# Antibody variants against ribosomal protein L29

The target is 50S ribosomal protein L29 from Bacillota.

Target sequence: MYYTKEELAEAKRQIDSTIHKLQQTLKTLQSKEKAEKCQSQITLARRRVKAFTIASDLIAKEAERQTEESAP

Starting antibody Fv, with heavy (HC) and light (LC) chains each numbered sequentially: VH: QVQLVQSGAEVKKPGASVKVSCKASGYSFIFYYINWMRQAPGQGLEWMGWIYGYEGDTTYADKFQGRVTFTLDTSISTAYMELSRLRSDDTAVYYCARGSYSPNYGYFPYWGQGTLVTVSS VL: DVVMTQSPLSLPVTLGQPASISCRSSQSLLFLTGNNFVHWYLQKPGQSPQLLIYLASNRASGVPDRFSGSGSGTDFTLKISRVEAEDVGVYYCMQSYDEPRTFGQGTKLEIK

Folding the sequences together gives this model.
């Protein structure tokens, strides 16, 4: 089962937007004050940034793979 | 191989606008970000912002907000940068560059050849 | 805006000798995910910039292993173990921790 290039591009757009929002959250939580109080929120956001970065990378790589496979 | 080819040099008068093109090849255009930088003669590099190859989401550096517009034509894998209300201090070489897989890392592995824009009365 | 300060701004080097370029940022570039968001470019005479090092210490594809990057937080270094004639140009560090992305002033490497 394959997704269209447009479906993959939209998925990446949404994932990249989420990564950006999570990074802004992490910058806010990195303040000395908030870091001490928000350890579980920081851990979750860090894990999500890493996971969604992997997903974004794999979507781009899948798009390149589909281009190679569909060449006549 | 990834390649970014920019439009040719331009000479403009103050108050005019300029539109620089950046044609991409060798990769799936809509999955990557195009960043724009400029370099005044004898000076360093300055980041202007980026556009996403799909649906054209943009970010502009505050210094250029209100004067710069990034657009796309995905049918020909081309990004555009338009700078309006030109001043003599806008004289620079303008570069497009493709970002990394993930935009959050923010480095530029591939650059266009540059476009000299000269603004003089 | 994050300020990137390079030192030295001019670097004459004898062929075959090592070179070292420093870059300091006005704030930490170490993100909680563990990456330092600093990158190094070389602009050879008459050319566009080319990526040398990304995320402080990773060599870009095709970059010779005589180039290395190090540092963390606010202090970063680019080293060339043995300078060759083709290494002549202006070296820039860039941060991507925050927007706007900002570059150092450049270090002009010349063969003396």
């Amino acid at each position: 089962m394959y997704y269209t290039k447009e479906e993959l591009a939209e998925a990446k757009r949404q994932i990249d937007s989420t990564i950006h929002k999570l990074q802004q959250t992490l910058k806010t939580l990195q303040s000395k004050e908030k870091a001490e109080k928000c350890q579980s929120q920081i851990t979750l956001a860090r894990r999500r940034v890493k996971a969604f970065t992997i997903a974004s990378d794999l979507i781009a790589k899948e798009a390149e793979r589909q281009t190679e496979e569909s060449a006549p | 191989q990834v390649q970014l080819v920019q439009s040719g040099a331009e000479v403009k008068k103050p108050g005019a606008s300029v539109k620089v093109s950046c044609k991409a090849s060798g990769y799936s255009f809509i999955f990557y970000y195009i960043n724009w930088m400029r370099q005044a003669p004898g000076q360093g590099l300055e980041w202007m912002g980026w556009i996403y190859g799909y649906e054209g989401d943009t970010t502009y550096a505050d210094k250029f907000q209100g004067r710069v517009t990034f657009t796309l034509d995905t049918s020909i894998s081309t990004a555009y940068m338009e700078l309006s209300r030109l001043r003599s201090d806008d004289t620079a070489v303008y570069y497009c560059a493709r970002g990394s897989y993930s935009p959050n890392y923010g480095y530029f592995p591939y650059w266009g050849q540059g476009t000299l824009v000269t603004v003089s009365s | 805006d994050v300020v990137m300060t390079q030192s030295p701004l001019s670097l004459p080097v004898t062929l075959g000798q090592p070179a070292s370029i420093s870059c300091r940022s006005s704030q930490s570039l170490l993100f909680l995910t563990g990456n330092n968001f600093v990158h190094w470019y070389l602009q050879k005479p008459g050319q566009s910039p080319q990526l040398l090092i990304y995320l402080a210490s990773n060599r870009a594809s095709g970059v010779p292993d005589r180039f290395s990057g190090s540092g963390s937080g606010t202090d970063f270094t680019l080293k060339i173990s043995r300078v060759e004639a083709e290494d002549v140009g202006v070296y820039y560090c860039m941060q991507s921790y925050d927007e706007p992305r900002t570059f150092g002033q450049g270090t002009k490497l010349e063969i003396k």

All structures are model-generated, and all binding effects are predicted from them rather than measured.

## Trial 1: HC tyrosine 52 to asparagine

In the CDR-H2 loop, HC Tyr52 lies against target Arg13 and hydrogen-bonds to the backbone of target Ala9. The asparagine variant is predicted to keep the affinity of the starting design, which remains the current lead. HC Asn52 still touches the arginine but loses the hydrogen bond, suggesting that this bond is dispensable.

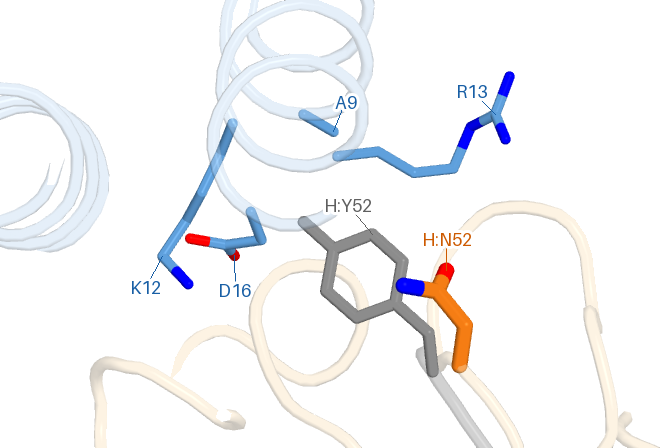
HC tyrosine 52 (gray) to asparagine (orange), with target Ala9, Lys12, Arg13 and Asp16 in blue. These views use one predicted model apiece and draw its polar contacts as dashes; the description keeps to bonds found in a majority of the models.

## Trial 2: LC tyrosine 97 to phenylalanine

LC Tyr97, in CDR-L3, rests on target Lys27 and forms a backbone hydrogen bond with it. Under this edit, predicted affinity holds steady, and the current lead stays. Phenylalanine preserves both interactions, neither of which needs the tyrosine hydroxyl.

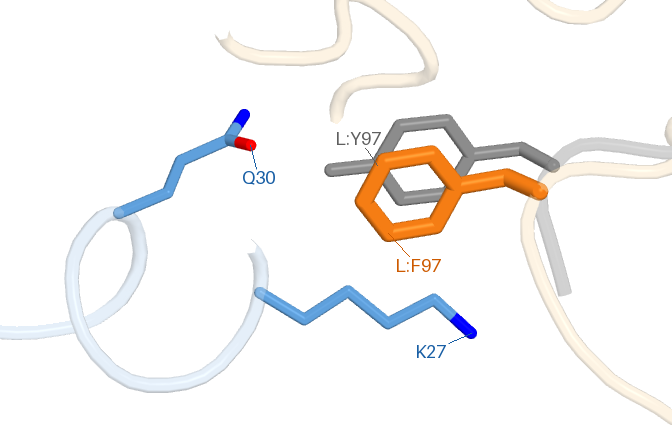
LC tyrosine 97 to phenylalanine, with target Lys27 and Gln30.

## Trial 3: HC tyrosine 54 to lysine and LC tyrosine 97 to glutamate

HC Tyr54, in CDR-H2, covers target Ala9 and Glu10, while LC Tyr97 meets target Lys27. For this variant, modelled binding probably persists unchanged, and neither edit is kept. HC Lys54 forms a salt bridge with target Glu6, as does LC Glu97 with target Lys27. These charge pairs may merely offset the lost ring packing and the loss of hydrogen bonds from HC Tyr33 and Tyr52.

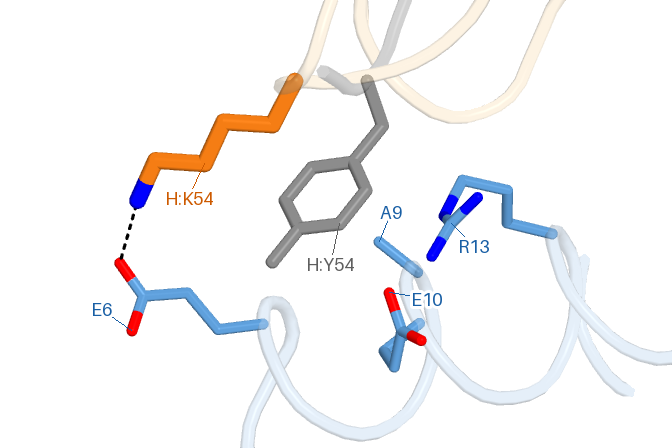
HC tyrosine 54 to lysine, with target Glu6, Ala9, Glu10 and Arg13.

## Trial 4: HC serine 28 to leucine and HC isoleucine 30 to tryptophan

In CDR-H1, HC Ser28 hydrogen-bonds to target Glu64, and HC Ile30 touches target Ala9. With both edits, computed binding comes out about equal to that of the current lead, which stands. HC Leu28 meets target Ala63 and Glu64, and HC Trp30 spreads over target Lys5, Glu6 and Ala9. The added packing plausibly balances hydrogen bonds lost at target Glu64 and elsewhere.

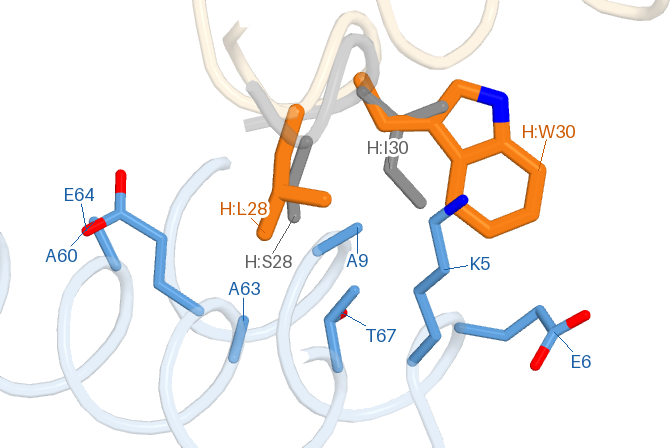
HC serine 28 to leucine and isoleucine 30 to tryptophan, with target Lys5, Glu6, Ala9, Ala63 and Glu64.

## Trial 5: HC glutamate 55 to aspartate and HC aspartate 57 to tryptophan

Both CDR-H2 residues touch target Arg13, with HC Asp57 supplying a salt bridge. The double variant is predicted to gain affinity and becomes the current lead.

The shorter HC Asp55 takes over the salt bridge, while HC Trp57 lies across target Arg13, Asp16, Ser17 and His20. HC Tyr54 also gains a hydrogen bond to target Glu10. The benefit likely comes from covering more of the helix while preserving the charge pair, though neither edit can be credited alone.

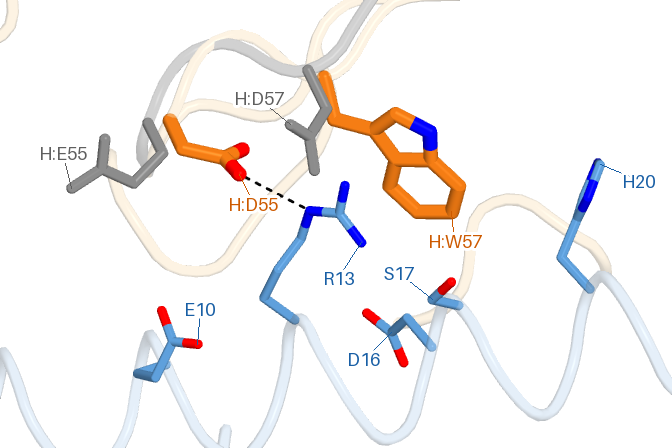
HC glutamate 55 to aspartate and aspartate 57 to tryptophan, with target Glu10, Arg13, Asp16, Ser17 and His20.

## Trial 6: LC phenylalanine 31 to leucine

LC Phe31, in CDR-L1, sits against target Gln23 and Leu26. Under this edit, predicted affinity goes up, and leucine is carried forward. It touches the same residues, while neighboring LC Leu30 and Leu32 gain backbone hydrogen bonds to target Gln30. Some packing is lost elsewhere, but the smaller side chain may let the loop settle into a better position for hydrogen bonding.

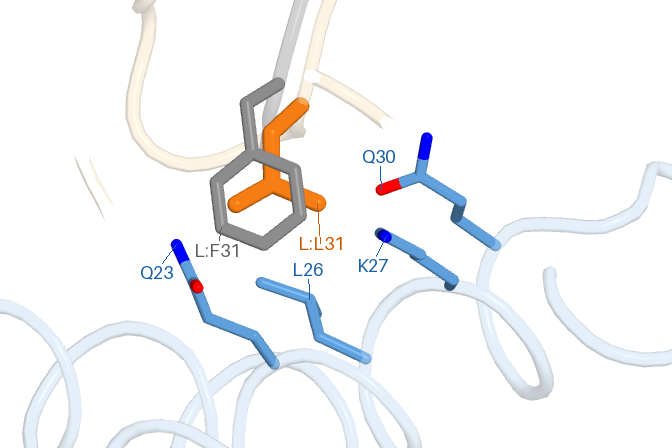
LC phenylalanine 31 to leucine, with target Gln23, Leu26, Lys27 and Gln30.

## Trial 7: HC phenylalanine 31 to tyrosine and HC asparagine 104 to threonine

HC Phe31, in CDR-H1, nestles among target Lys5, Leu8, Ala9, Ile59 and Ala63. HC Asn104, in CDR-H3, touches target Ile19 and Gln23. For this variant, modelled binding probably deteriorates, and both edits are dropped.

HC Tyr31 gains hydrogen bonds to target Lys5 and Lys12 but loses contact with target Ile59, whereas HC Thr104 keeps its predecessor's partners. A hydroxyl may fit poorly in the largely nonpolar patch, although the threonine could also be responsible.

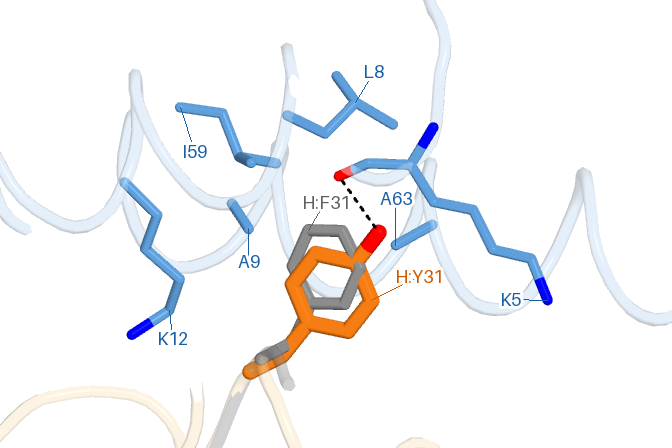
HC phenylalanine 31 to tyrosine, with target Lys5, Leu8, Ala9, Lys12, Ile59 and Ala63.

## Trial 8: HC tyrosine 105 to serine

HC Tyr105, in CDR-H3, leans on target Thr53. With serine, computed binding comes out about equal to that of the current lead, and tyrosine stays. The serine makes no lasting contact with the target, so the ring's packing probably contributes little.

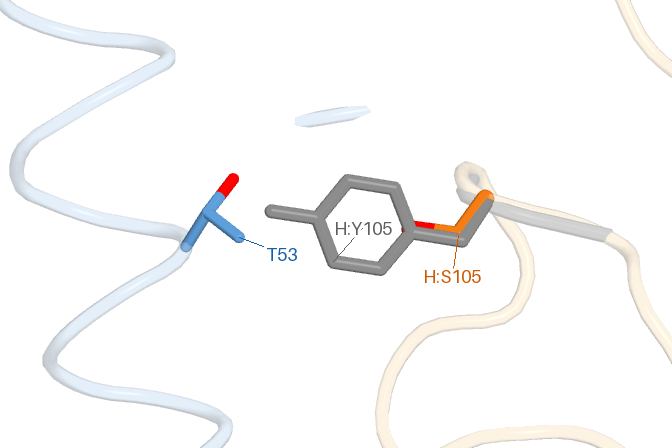
HC tyrosine 105 to serine, with target Thr53.

## Trial 9: HC tyrosine 33 to arginine

HC Tyr33, in CDR-H1, touches and hydrogen-bonds to target Asp16. The arginine variant is expected to keep the affinity of the current lead and is not adopted. Despite its complementary charge, arginine finds no stable partner on the target. HC Tyr52 bonds to target Asp16 instead, which may compensate.

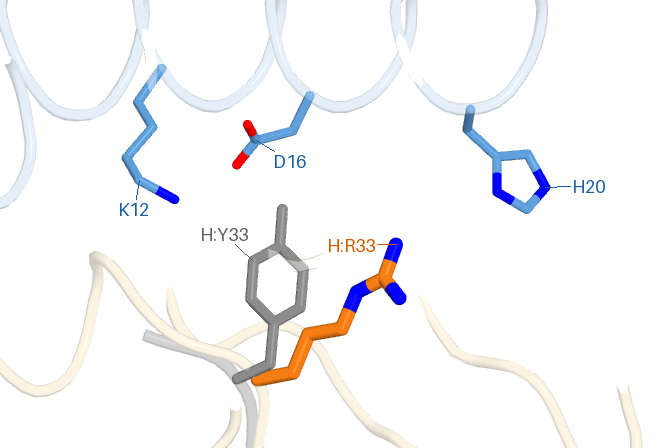
HC tyrosine 33 to arginine, with target Lys12, Asp16 and His20.

## Trial 10: HC asparagine 104 to leucine and LC tyrosine 97 to aspartate

HC Asn104 contacts target Ile19 and Gln23, while LC Tyr97 engages target Lys27 and Gln30. Under these edits, predicted affinity holds steady, and neither is retained. HC Leu104 reaches target Gln23, Val49 and Thr53, but LC Asp97 disengages and CDR-L1 loses its bonds to target Gln30. New nonpolar packing may balance the light chain's losses.

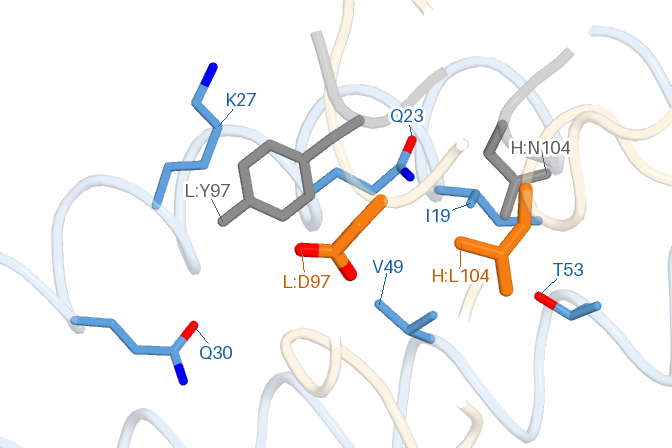
HC asparagine 104 to leucine and LC tyrosine 97 to aspartate, with target Ile19, Gln23, Lys27, Gln30, Val49 and Thr53.

## Trial 11: HC phenylalanine 31 to leucine and HC tyrosine 52 to aspartate

HC Phe31 occupies the patch around target Leu8 and Ile59, and HC Tyr52 contacts target Ala9 and Arg13. For this variant, modelled binding probably deteriorates, so the current lead stands.

HC Leu31 reaches only target Ala9 and Ala63. HC Asp52 forms a salt bridge with target Arg13, but HC Tyr33 lets go of target Asp16. Incomplete filling of the patch is a plausible cause, though its effect cannot be separated from the aspartate's.

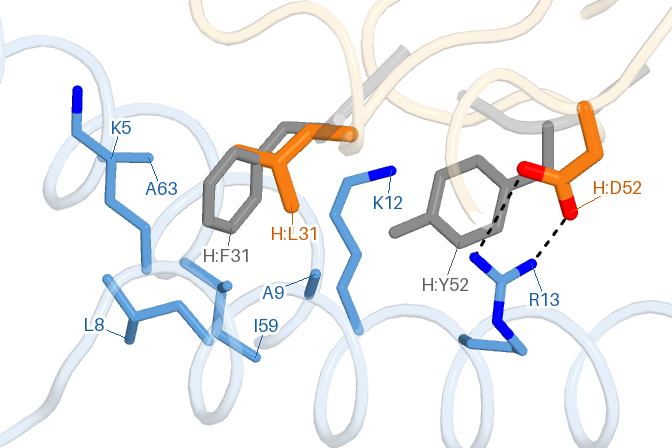
HC phenylalanine 31 to leucine and tyrosine 52 to aspartate, with target Leu8, Ala9, Arg13, Ile59 and Ala63.

## Trial 12: HC tyrosine 101 to histidine

HC Tyr101, in CDR-H3, lies along target Thr53, Ser56 and Asp57, and its backbone bonds to target Lys12. With histidine, computed binding comes out about equal to that of the current lead, which is retained. The smaller residue keeps the backbone bond and otherwise touches only target Asp57, suggesting that tyrosine's wider footprint brings little net benefit.

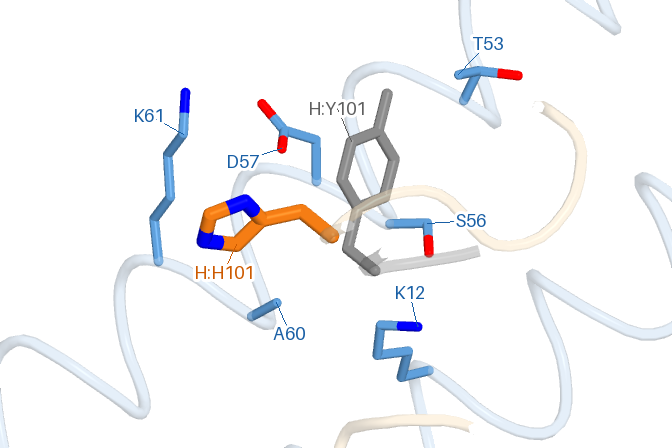
HC tyrosine 101 to histidine, with target Lys12, Thr53, Ser56 and Asp57.

## Trial 13: HC tyrosine 101 to serine

HC Tyr101 again starts against target Thr53, Ser56 and Asp57, with its backbone bonded to target Lys12. The serine variant is predicted to gain affinity and becomes the current lead.

HC Ser101 keeps the backbone bond and hydrogen-bonds to target Asp57. Nearby, HC Ser102 gains bonds to the backbone of target Thr53 and Asp57, and HC Asn104 bonds to target Gln23. Replacing the ring with a small polar group probably lets the loop fit the helices more closely.

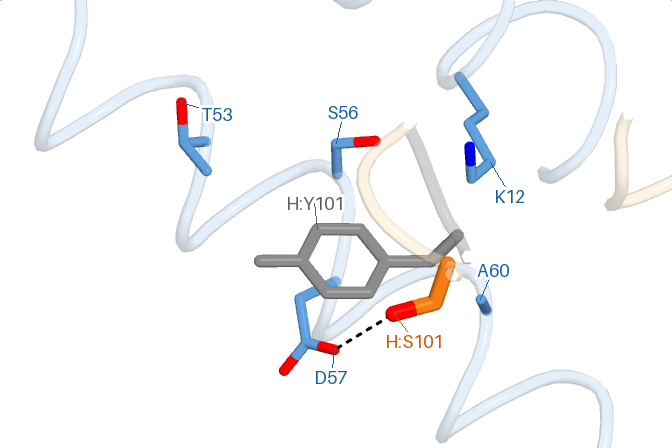
HC tyrosine 101 to serine, with target Lys12, Thr53, Ser56, Asp57 and Ala60.

## Trial 14: HC serine 101 to leucine and HC asparagine 104 to glycine

HC Ser101 hydrogen-bonds to target Lys12 and Asp57. HC Asn104 touches target Ile19 and bonds to target Gln23 and Thr53. Under these edits, predicted affinity goes down, and both are discarded.

HC Leu101 trades the side-chain hydrogen bond for packing against target Asp57 and Ala60, while HC Gly104 offers only a backbone bond to target Gln23. HC Ser102 also loses its bonds. Disruption of this polar network is the likely reason, and either edit could contribute.

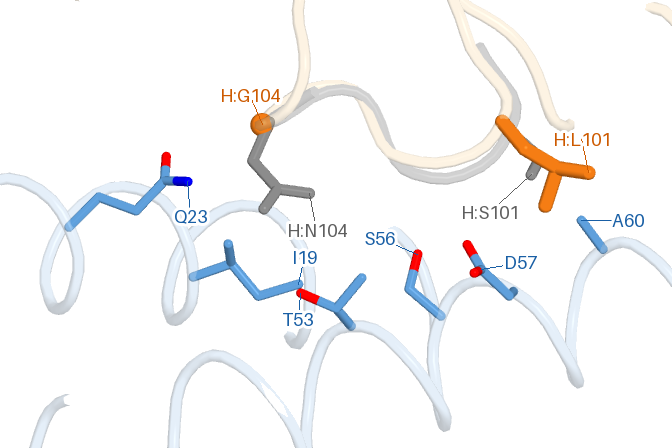
HC serine 101 to leucine and asparagine 104 to glycine, with target Ile19, Gln23, Thr53, Asp57 and Ala60.

## Trial 15: LC tyrosine 97 to tryptophan

LC Tyr97 holds target Lys27 through packing and a backbone bond, and also hydrogen-bonds to target Gln30. For the tryptophan variant, modelled binding probably persists unchanged, and tyrosine stays. The larger ring keeps the lysine contacts but loses the glutamine bond, consistent with a position that tolerates varied side chains.

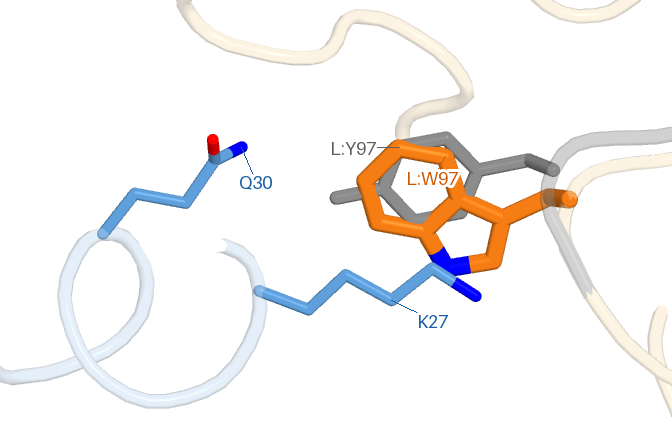
LC tyrosine 97 to tryptophan, with target Lys27 and Gln30.

## The final design

The best design is the variant from trial 13, carrying HC Asp55, HC Trp57, HC Ser101 and LC Leu31. It is predicted to bind far better than the starting design, and its interface is modelled with confidence.

Final sequence: VH: QVQLVQSGAEVKKPGASVKVSCKASGYSFIFYYINWMRQAPGQGLEWMGWIYGYDGWTTYADKFQGRVTFTLDTSISTAYMELSRLRSDDTAVYYCARGSSSPNYGYFPYWGQGTLVTVSS VL: DVVMTQSPLSLPVTLGQPASISCRSSQSLLLLTGNNFVHWYLQKPGQSPQLLIYLASNRASGVPDRFSGSGSGTDFTLKISRVEAEDVGVYYCMQSYDEPRTFGQGTKLEIK

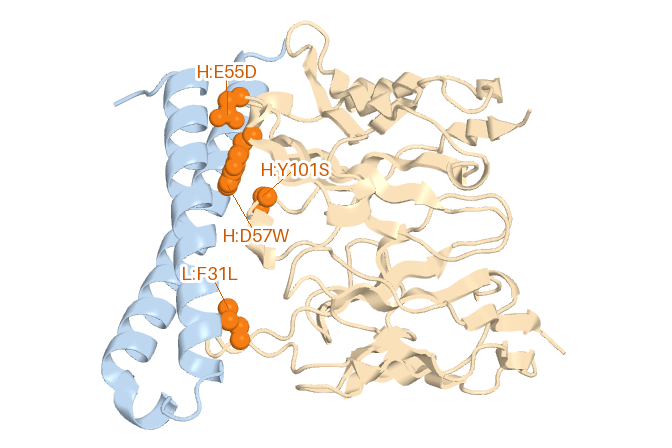
The final complex, with the target pale blue, the binder pale orange and side chains that differ from the start as orange spheres.

## What this target wants from a binder

The predictions favor phenylalanine at HC 31, against the nonpolar patch around target Leu8 and Ile59. At target Arg13, they favor a short acid at HC 55 together with a broad aromatic ring at HC 57. Elsewhere they prefer smaller side chains that appear to let loops form hydrogen bonds: leucine at LC 31, whose neighbors engage target Gln30, and serine at HC 101, which joins HC Ser102 and Asn104 in a polar network with target Gln23, Thr53 and Asp57.

HC 33, HC 105 and LC 97 tolerate the replacements tried, and extra salt bridges or bulk do not reliably raise predicted affinity. The changes to avoid, on the evidence of paired edits, are those that disturb the fit of HC Phe31 or strip hydrogen bonds from CDR-H3.